# Reading a nanobody interface, mutation by mutation

A lone tyrosine stands out at this site, the only aromatic residue on a mostly helical surface of acidic, polar and a few aliphatic and basic side chains. It belongs to the target, the SoFic-like C-terminal domain-containing adenylyltransferase protein from Bacteroidota.

Target sequence: MVYDRTKPHLTNQLITDILNQMDSTIEYAKTRIKWYTKEVNELLFSQPYIKPKLLGKTLQVTFRTTLTKYFSELTDAGILISEKEGKEVFYINEDLIRILES

Starting nanobody (VHH): QVQLQESGGGLVQAGGSLRLSCAASGTTLSINAMGWYRQAPGKERELVASINSRGSTDYADSVKGRFTISRDNAKNTVYLQMNSLKPEDTAVYYCAVSVGPLDLDRSRVAYWGQGTQVTVSS

A model of the two together, with the target as the first chain:
């Protein structure tokens, strides 16, 4: 059975898909975003929703204007999308969500 | 590491058919959107057809009803069946693989093939 929508759990195929997507994303991103590293790539694929403080921690950046610029580069490249929920902005790895929902 | 190998191009008379194949080697690409772009002399590359990870397809208006895209995940291969070919279909056809599973937007193409020439004589 290649497809079973009644069993929502992480499979070896999902893990493989995520790793393959991470490989594709870092090759794509490193030519477009100078500060994009393997560590950043691992962070963005560790969870589907990325809050600004988490990226700041990873990059050791505390200034909000710098973080805003970095997230703009990520959204401009299509690596993340942004969603506003009230006053908060959430950044979403849509590729990861699609793999997890498959 | 990922390599895309196109085949099936060539010379055909108007009204004829060709089937393009693109086999991917390296990592598994079953979750990536894949498809075909084409470029005629003096023009920019344009999307011809795409198929995403869920099997949803998209076609340029100029080829709808004549071209059919399909994929075989077991062979890691995407196909373009081109029927009722016209001289204006003459171009180099490029296999493309998106960085992600949803769409084959040009800005999100992670891998390009070397291209295969399709020439449709009148």
């Amino acid at each position: 059975m290649v497809y079973d929508r009644t069993k929502p759990h992480l499979t070896n195929q999902l893990i493989t898909d995520i790793l393959n997507q991470m490989d594709s994303t870092i090759e794509y991103a490193k030519t477009r975003i100078k500060w994009y590293t393997k560590e950043v790539n691992e962070l963005l694929f560790s969870q589907p929703y990325i809050k600004p403080k988490l990226l700041g921690k990873t990059l050791q950046v505390t200034f909000r204007t710098t973080l805003t610029k970095y997230f703009s580069e990520l959204t401009d490249a299509g690596i993340l999308i942004s969603e506003k929920e009230g006053k908060e902005v959430f950044y979403i790895n849509e590729d990861l969500i699609r793999i997890l929902e498959s | 590491q990922v390599q895309l190998q196109e085949s099936g191009g060539g010379l055909v008379q108007a009204g004829g058919s060709l089937r393009l194949s693109c086999a991917a080697s390296g990592t598994t690409l079953s979750i990536n959107a894949m498809g075909w772009y084409r470029q005629a002399p003096g023009k920019e590359r344009e999307l011809v057809a795409s198929i995403n990870s869920r099997g949803s397809t998209d076609y340029a208006d100029s080829v709808k009803g004549r071209f059919t895209i399909s994929r075989d995940n077991a062979k890691n291969t995407v196909y373009l069946q081109m029927n009722s070919l016209k001289p204006e279909d003459t171009a180099v056809y490029y296999c493309a693989v998106s960085v992600g599973p949803l769409d084959l937007d040009r800005s999100r193409v992670a891998y390009w093939g070397q291209g295969t020439q399709v020439t449709v004589s009148s």

Residues are numbered sequentially along each chain. All structures and binding effects here, however believable, were computed rather than measured.

At the start, the binder's CDR3 did most of the touching. Its V99 lay against that tyrosine, Y28, and made a backbone hydrogen bond to target Q21. Binder P101 rested on target D95, binder L102 on E94 and R98, and binder R108 bonded to D95 and the G78 backbone. In CDR1, I31 met target D17 and Q21.

Each mutant was built on, and compared with, the best design so far, called the reference. Mutations always name binder residues.

## 1. P101->V

The binder was changed by P101->V, and a large enhancement of predicted binding followed. The pose shifted: where the CDR3 proline had rested on target D95, valine packed against N20 and Q21 and made a backbone hydrogen bond to Q21. Valine has the backbone NH that proline lacks, which may have helped.

Binder R54 also reached target D17 and S102, binder L102 exchanged target R98 for I99, and binder I31 left D17. This mutant became the reference.

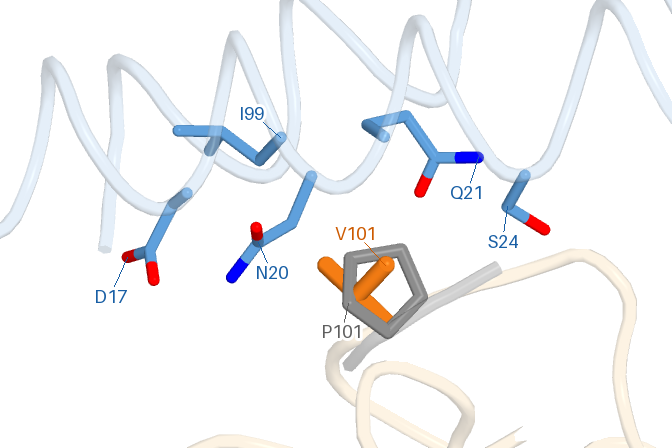
P101->V near target N20 and Q21, with the old binder laid onto the new pose (old side chain gray, new one orange, target residues blue). Each close-up shows one of several predicted models, with close polar atoms joined by dashes; some don't hold up in repeat predictions, and the text doesn't count them.

## 2. V101->S

I'd call V101->S a heavy loser for predicted binding. No reliable pose emerged. Serine offers a backbone NH too, so valine's branched, nonpolar side chain probably mattered against target N20 and Q21. Valine stayed.

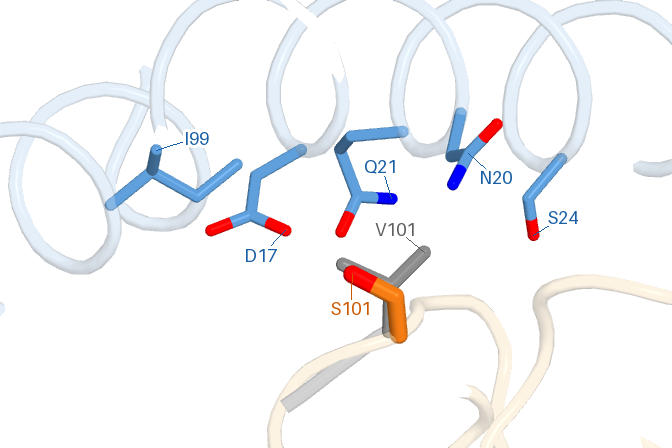
V101->S laid onto the reference pose, near target N20, Q21 and S24.

## 3. V101->Q

As I read the prediction, V101->Q was a large loss for binding. The binder docked differently, with glutamine against target I81 and hydrogen-bonded to E94. A long polar side chain apparently could not fill valine's place by N20 and Q21, and the mutation was dropped.

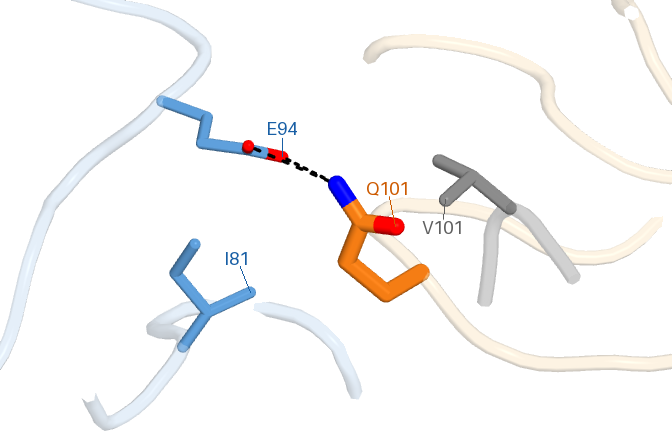
V101->Q by target I81 and E94, with the old binder laid onto the new pose.

## 4. I31->Q + V99->N

I31->Q + V99->N weakened predicted binding. Binder I31 had covered target N20, D23 and S24, whereas glutamine reached only N20. Asparagine at 99 kept the backbone bonds to target Q21 and S24 but set a polar amide against Y28. Either change could have been costly, and neither was kept.

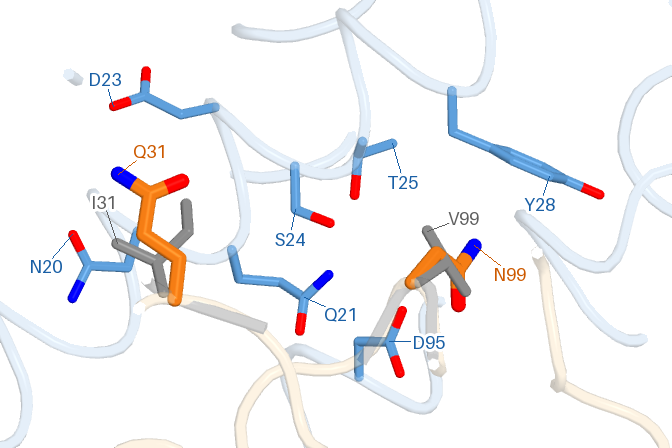
I31->Q + V99->N among target N20, Q21, D23, S24 and Y28.

## 5. V99->M

V99->M left the nanobody an equally good binder in the prediction. Methionine preserved the backbone bonds and Y28 packing and extended to target G78 and I79, while binder T27 gained a hydrogen bond to target E27. Extra contacts brought no clear benefit, so the reference stood.

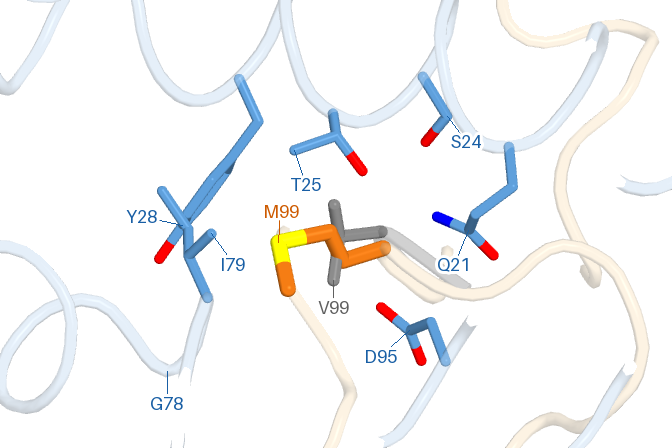
V99->M near target Y28, G78 and I79.

## 6. G100->S + D103->I + Y111->R

Per the model, G100->S + D103->I + Y111->R probably impaired recognition severely. No dependable pose was found. The CDR3 mutations removed D103's salt bridge to target R98, put a positive charge near target R32, and added a side chain beside Q21. Their effects could not be separated, and all were discarded.

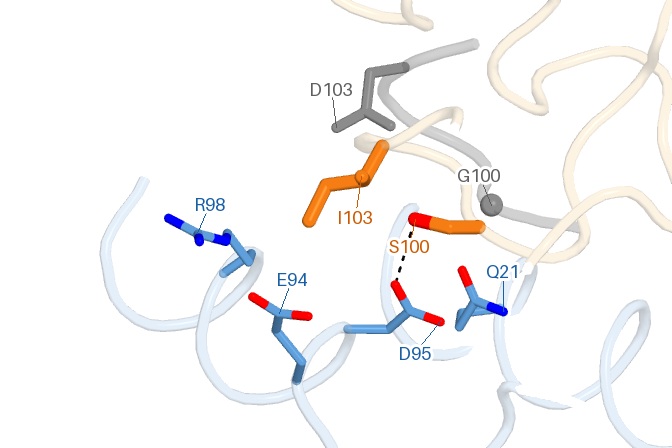
The G100->S and D103->I mutations near target Q21, D95 and R98.

## 7. G100->H

The binder was changed by G100->H, and a large predicted impairment followed. Glycine had only grazed target Q21, yet with histidine the complex had no convincing pose. There was probably too little room for a ring between the anchoring binder residues 99 and 101. Glycine stayed.

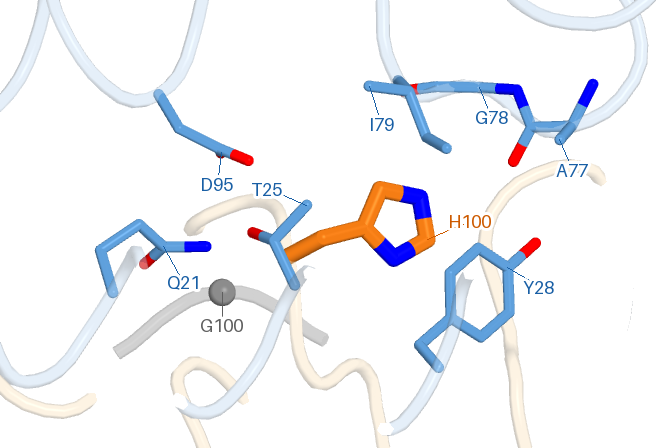
G100->H near target Q21, T25, Y28 and D95.

## 8. G26->E + V99->L

I'd call G26->E + V99->L a winner for predicted binding. Leucine kept valine's backbone bonds to target Q21 and S24 and its packing on Y28, while the new CDR1 glutamate only brushed target E27. Leucine may have fitted the ring better, but the contacts did not explain the gain or assign it. Both mutations entered the reference.

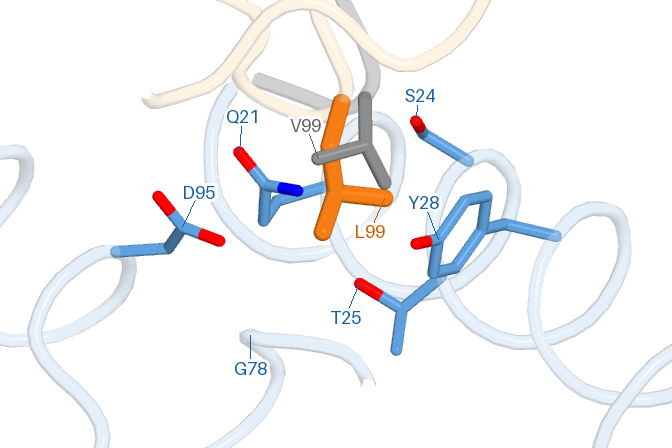
The V99->L mutation by target Q21, S24 and Y28.

## 9. I31->R

As I read the model, I31->R was a gain for binding. Isoleucine in this reference touched only target N20, and arginine added D23. A long, positive side chain plausibly suited this acidic stretch of helix. Binder T27 also bonded to target E27, and binder V101 reached target I99. Arginine was carried forward.

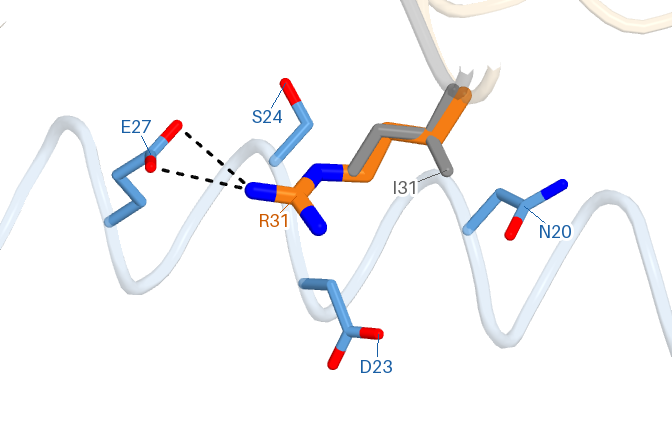
I31->R beside target N20, D23, S24 and E27.

## 10. E26->N + N32->K + D103->T

E26->N + N32->K + D103->T improved predicted binding. In CDR1, N32 had hydrogen-bonded to target S24, whereas lysine packed on it and formed a salt bridge with E27. Binder positions 26 and 103 remained in marginal contact with target E27 and R98, respectively. Binder R31 lost its packing on D23, and V101 its contact with target I99.

The salt bridge was an appealing explanation, but removing negative charge near an acidic surface could also have helped. All three mutations joined the reference.

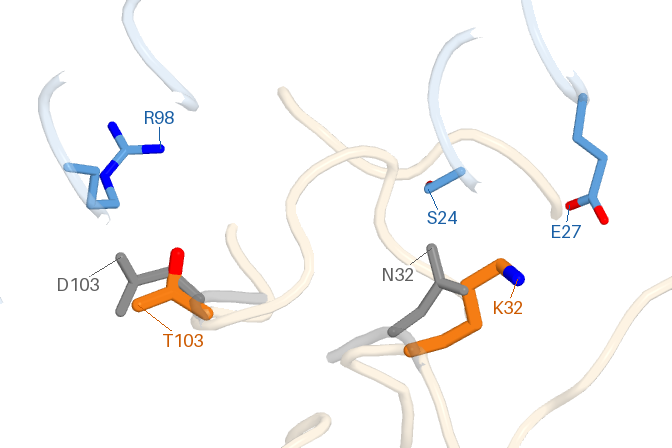
The N32->K and D103->T mutations with target S24, E27 and R98.

## 11. L102->Y + T103->V

L102->Y + T103->V left the nanobody a much weaker binder in the model. Leucine had packed on target I99, but tyrosine lay against R98 and S102 instead. Position 103 still hardly met R98. Losing the aliphatic pairing was a plausible cause, though it was not isolated, and the reference stood.

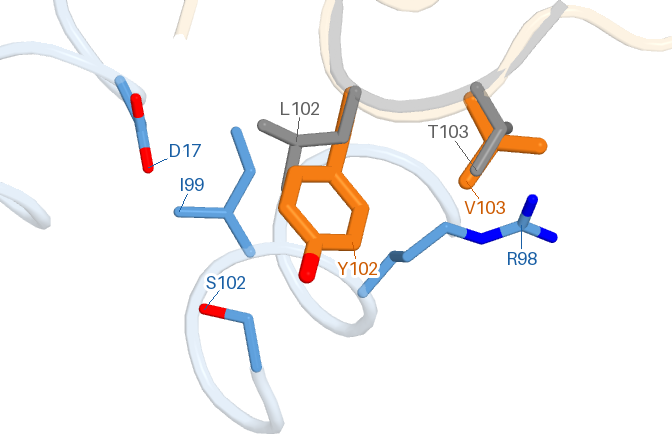
L102->Y + T103->V near target R98, I99 and S102.

## 12. R54->G

Per the model, R54->G probably left recognition intact. This CDR2 arginine had packed on target Q13, formed a salt bridge with D17 and hydrogen-bonded to S102, whereas glycine held no lasting contact. Polar bonds can barely repay the cost of displacing water and ordering a flexible side chain, which may have applied here. With nothing gained, arginine stayed.

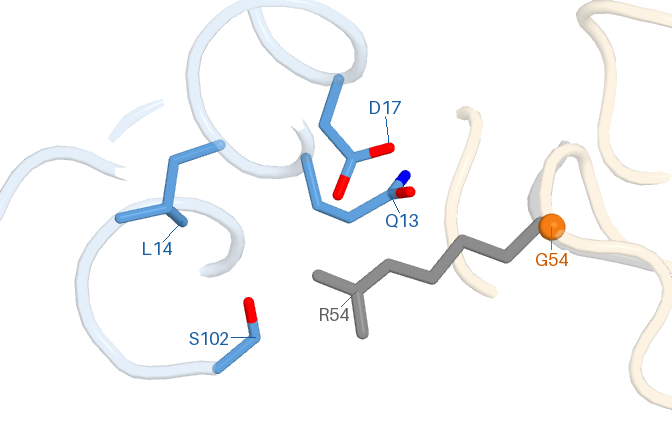
R54->G near target Q13, D17 and S102.

## 13. L99->K + Y111->F

The binder was changed by L99->K + Y111->F, and predicted binding was greatly impaired. Lysine kept the backbone bonds and Y28 contact and bonded to the target's A77 backbone, but lost leucine's packing on T25. Phenylalanine settled on Y28, where tyrosine had only skimmed target E27, Y28 and R32. Partly burying a charge may have been costly, though the lost hydroxyl could also have mattered. Neither mutation was kept.

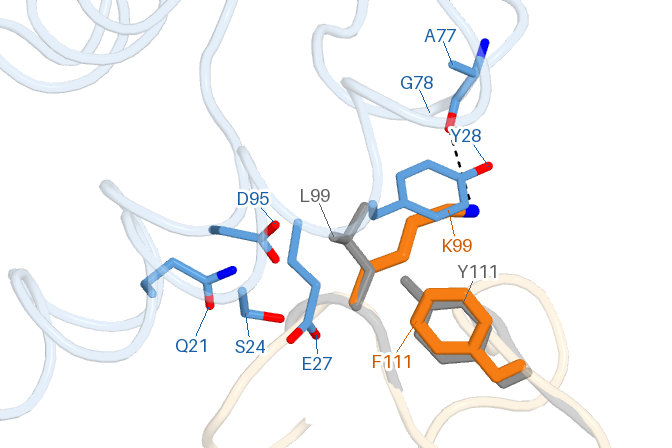
L99->K + Y111->F around target Y28 and A77.

## 14. R31->K + S53->N + L99->H

I'd call R31->K + S53->N + L99->H a loser for predicted binding. Lysine matched arginine's packing on target N20 and the salt bridge it made with D23 in this reference. Asparagine in CDR2 added a hydrogen bond to target D17, and histidine kept Y28 but lost T25. Elsewhere, binder R108 gained target E94, and binder V2 left E27.

A more polar residue at 99 was again a suspect, without proof. The reference was unchanged.

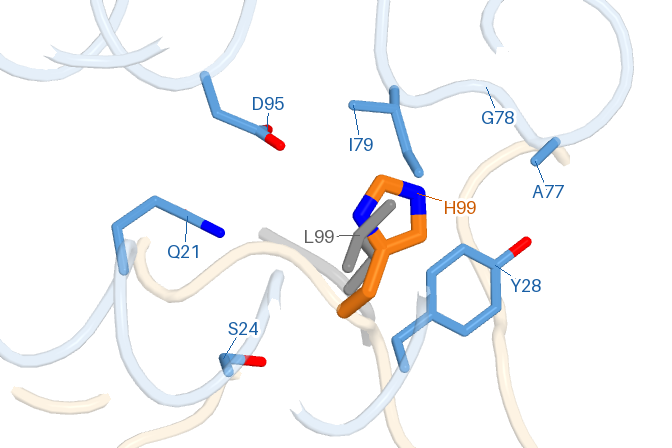
The L99->H mutation near target Q21, S24 and Y28.

## 15. R31->L + L102->I

As I read the prediction, R31->L + L102->I was a large loss. Leucine at 31 still met target N20 but could not pair with D23. Isoleucine, which branches closer to the backbone, only grazed target D17 and I99, and binder V2 lost E27. Both charge and shape may have contributed, and the mutant was set aside.

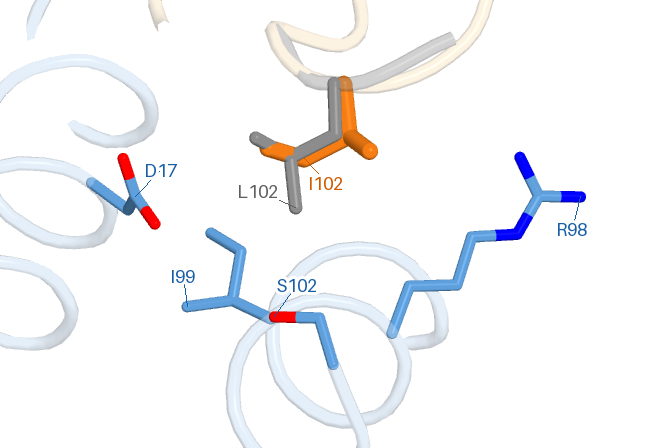
The L102->I mutation near target D17 and I99.

## 16. R31->K + G100->S

R31->K + G100->S had no net effect on predicted binding. Lysine preserved the contacts with target N20 and D23. Serine lightly touched target Q21, D95 and R98, and binder L102 and T103 now packed on R98. Serine was thus tolerated here, hinting that mutant 6 had suffered from its other mutations, although the background differed. The reference stood.

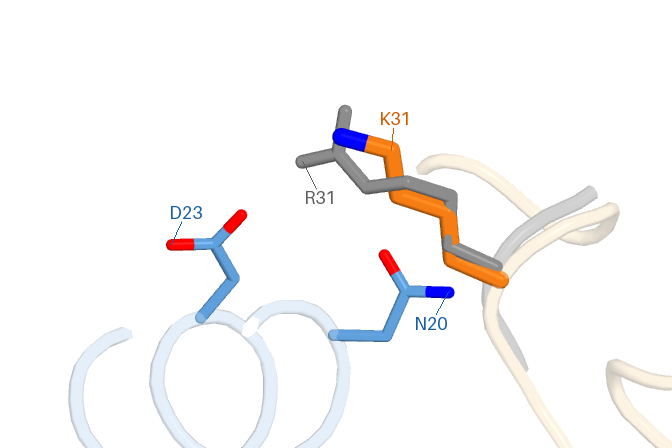
The R31->K mutation by target N20 and D23.

## 17. R31->K + K32->R + G100->P

R31->K + K32->R + G100->P left the nanobody a far weaker binder by prediction, with no trustworthy pose. Both CDR1 mutations conserved charge, so proline's constraint on the CDR3 backbone was the likeliest cause, though it was never tested alone. None was kept.

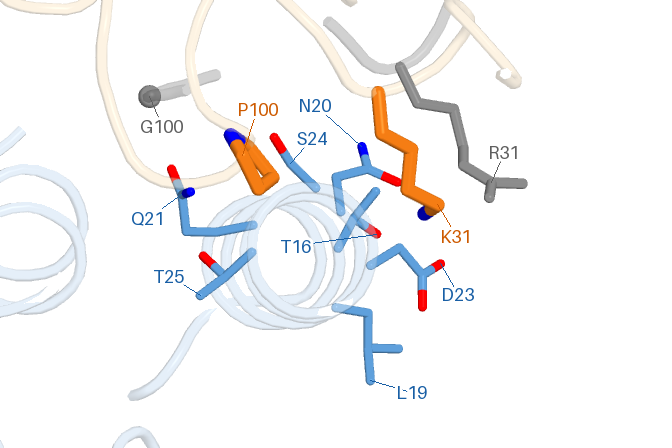
The R31->K and G100->P mutations laid onto the reference pose, near target N20, Q21 and D23.

## What the predictions favor

The best design was mutant 10, carrying G26->N + I31->R + N32->K + V99->L + P101->V + D103->T relative to the start. Its predicted binding was far better, and its interface was modelled with confidence.

Final sequence: QVQLQESGGGLVQAGGSLRLSCAASNTTLSRKAMGWYRQAPGKERELVASINSRGSTDYADSVKGRFTISRDNAKNTVYLQMNSLKPEDTAVYYCAVSLGVLTLDRSRVAYWGQGTQVTVSS

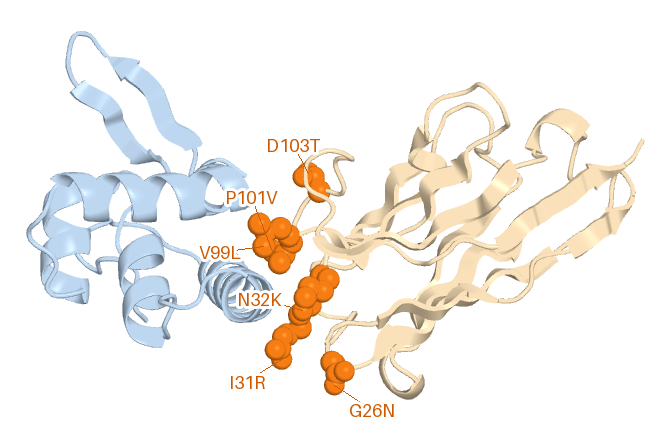
The final complex, with the target pale blue, the binder pale orange and side chains that differ from the start as orange spheres.

The predictions favored a CDR3 whose backbone bonded to target Q21 and S24, supported by aliphatic side chains. The clearest preference was valine at binder 101, against target N20 and Q21. Leucine at binder 99 covered target T25 and Y28, and leucine at 102 met target I99. Between 99 and 101, glycine suited the loop and serine could be tolerated.

In CDR1, the predictions favored long, positive side chains: arginine or lysine at 31 for target D23, and lysine at 32 for target E27. Binder R108 paired with target D95 but was never varied, while R54 appeared dispensable despite its contacts.

They disfavored proline or polar residues at binder 101 and histidine at 100. On the weaker evidence of combined mutations, they also argued against proline at 100, polar or charged residues at 99, and tyrosine or isoleucine at 102.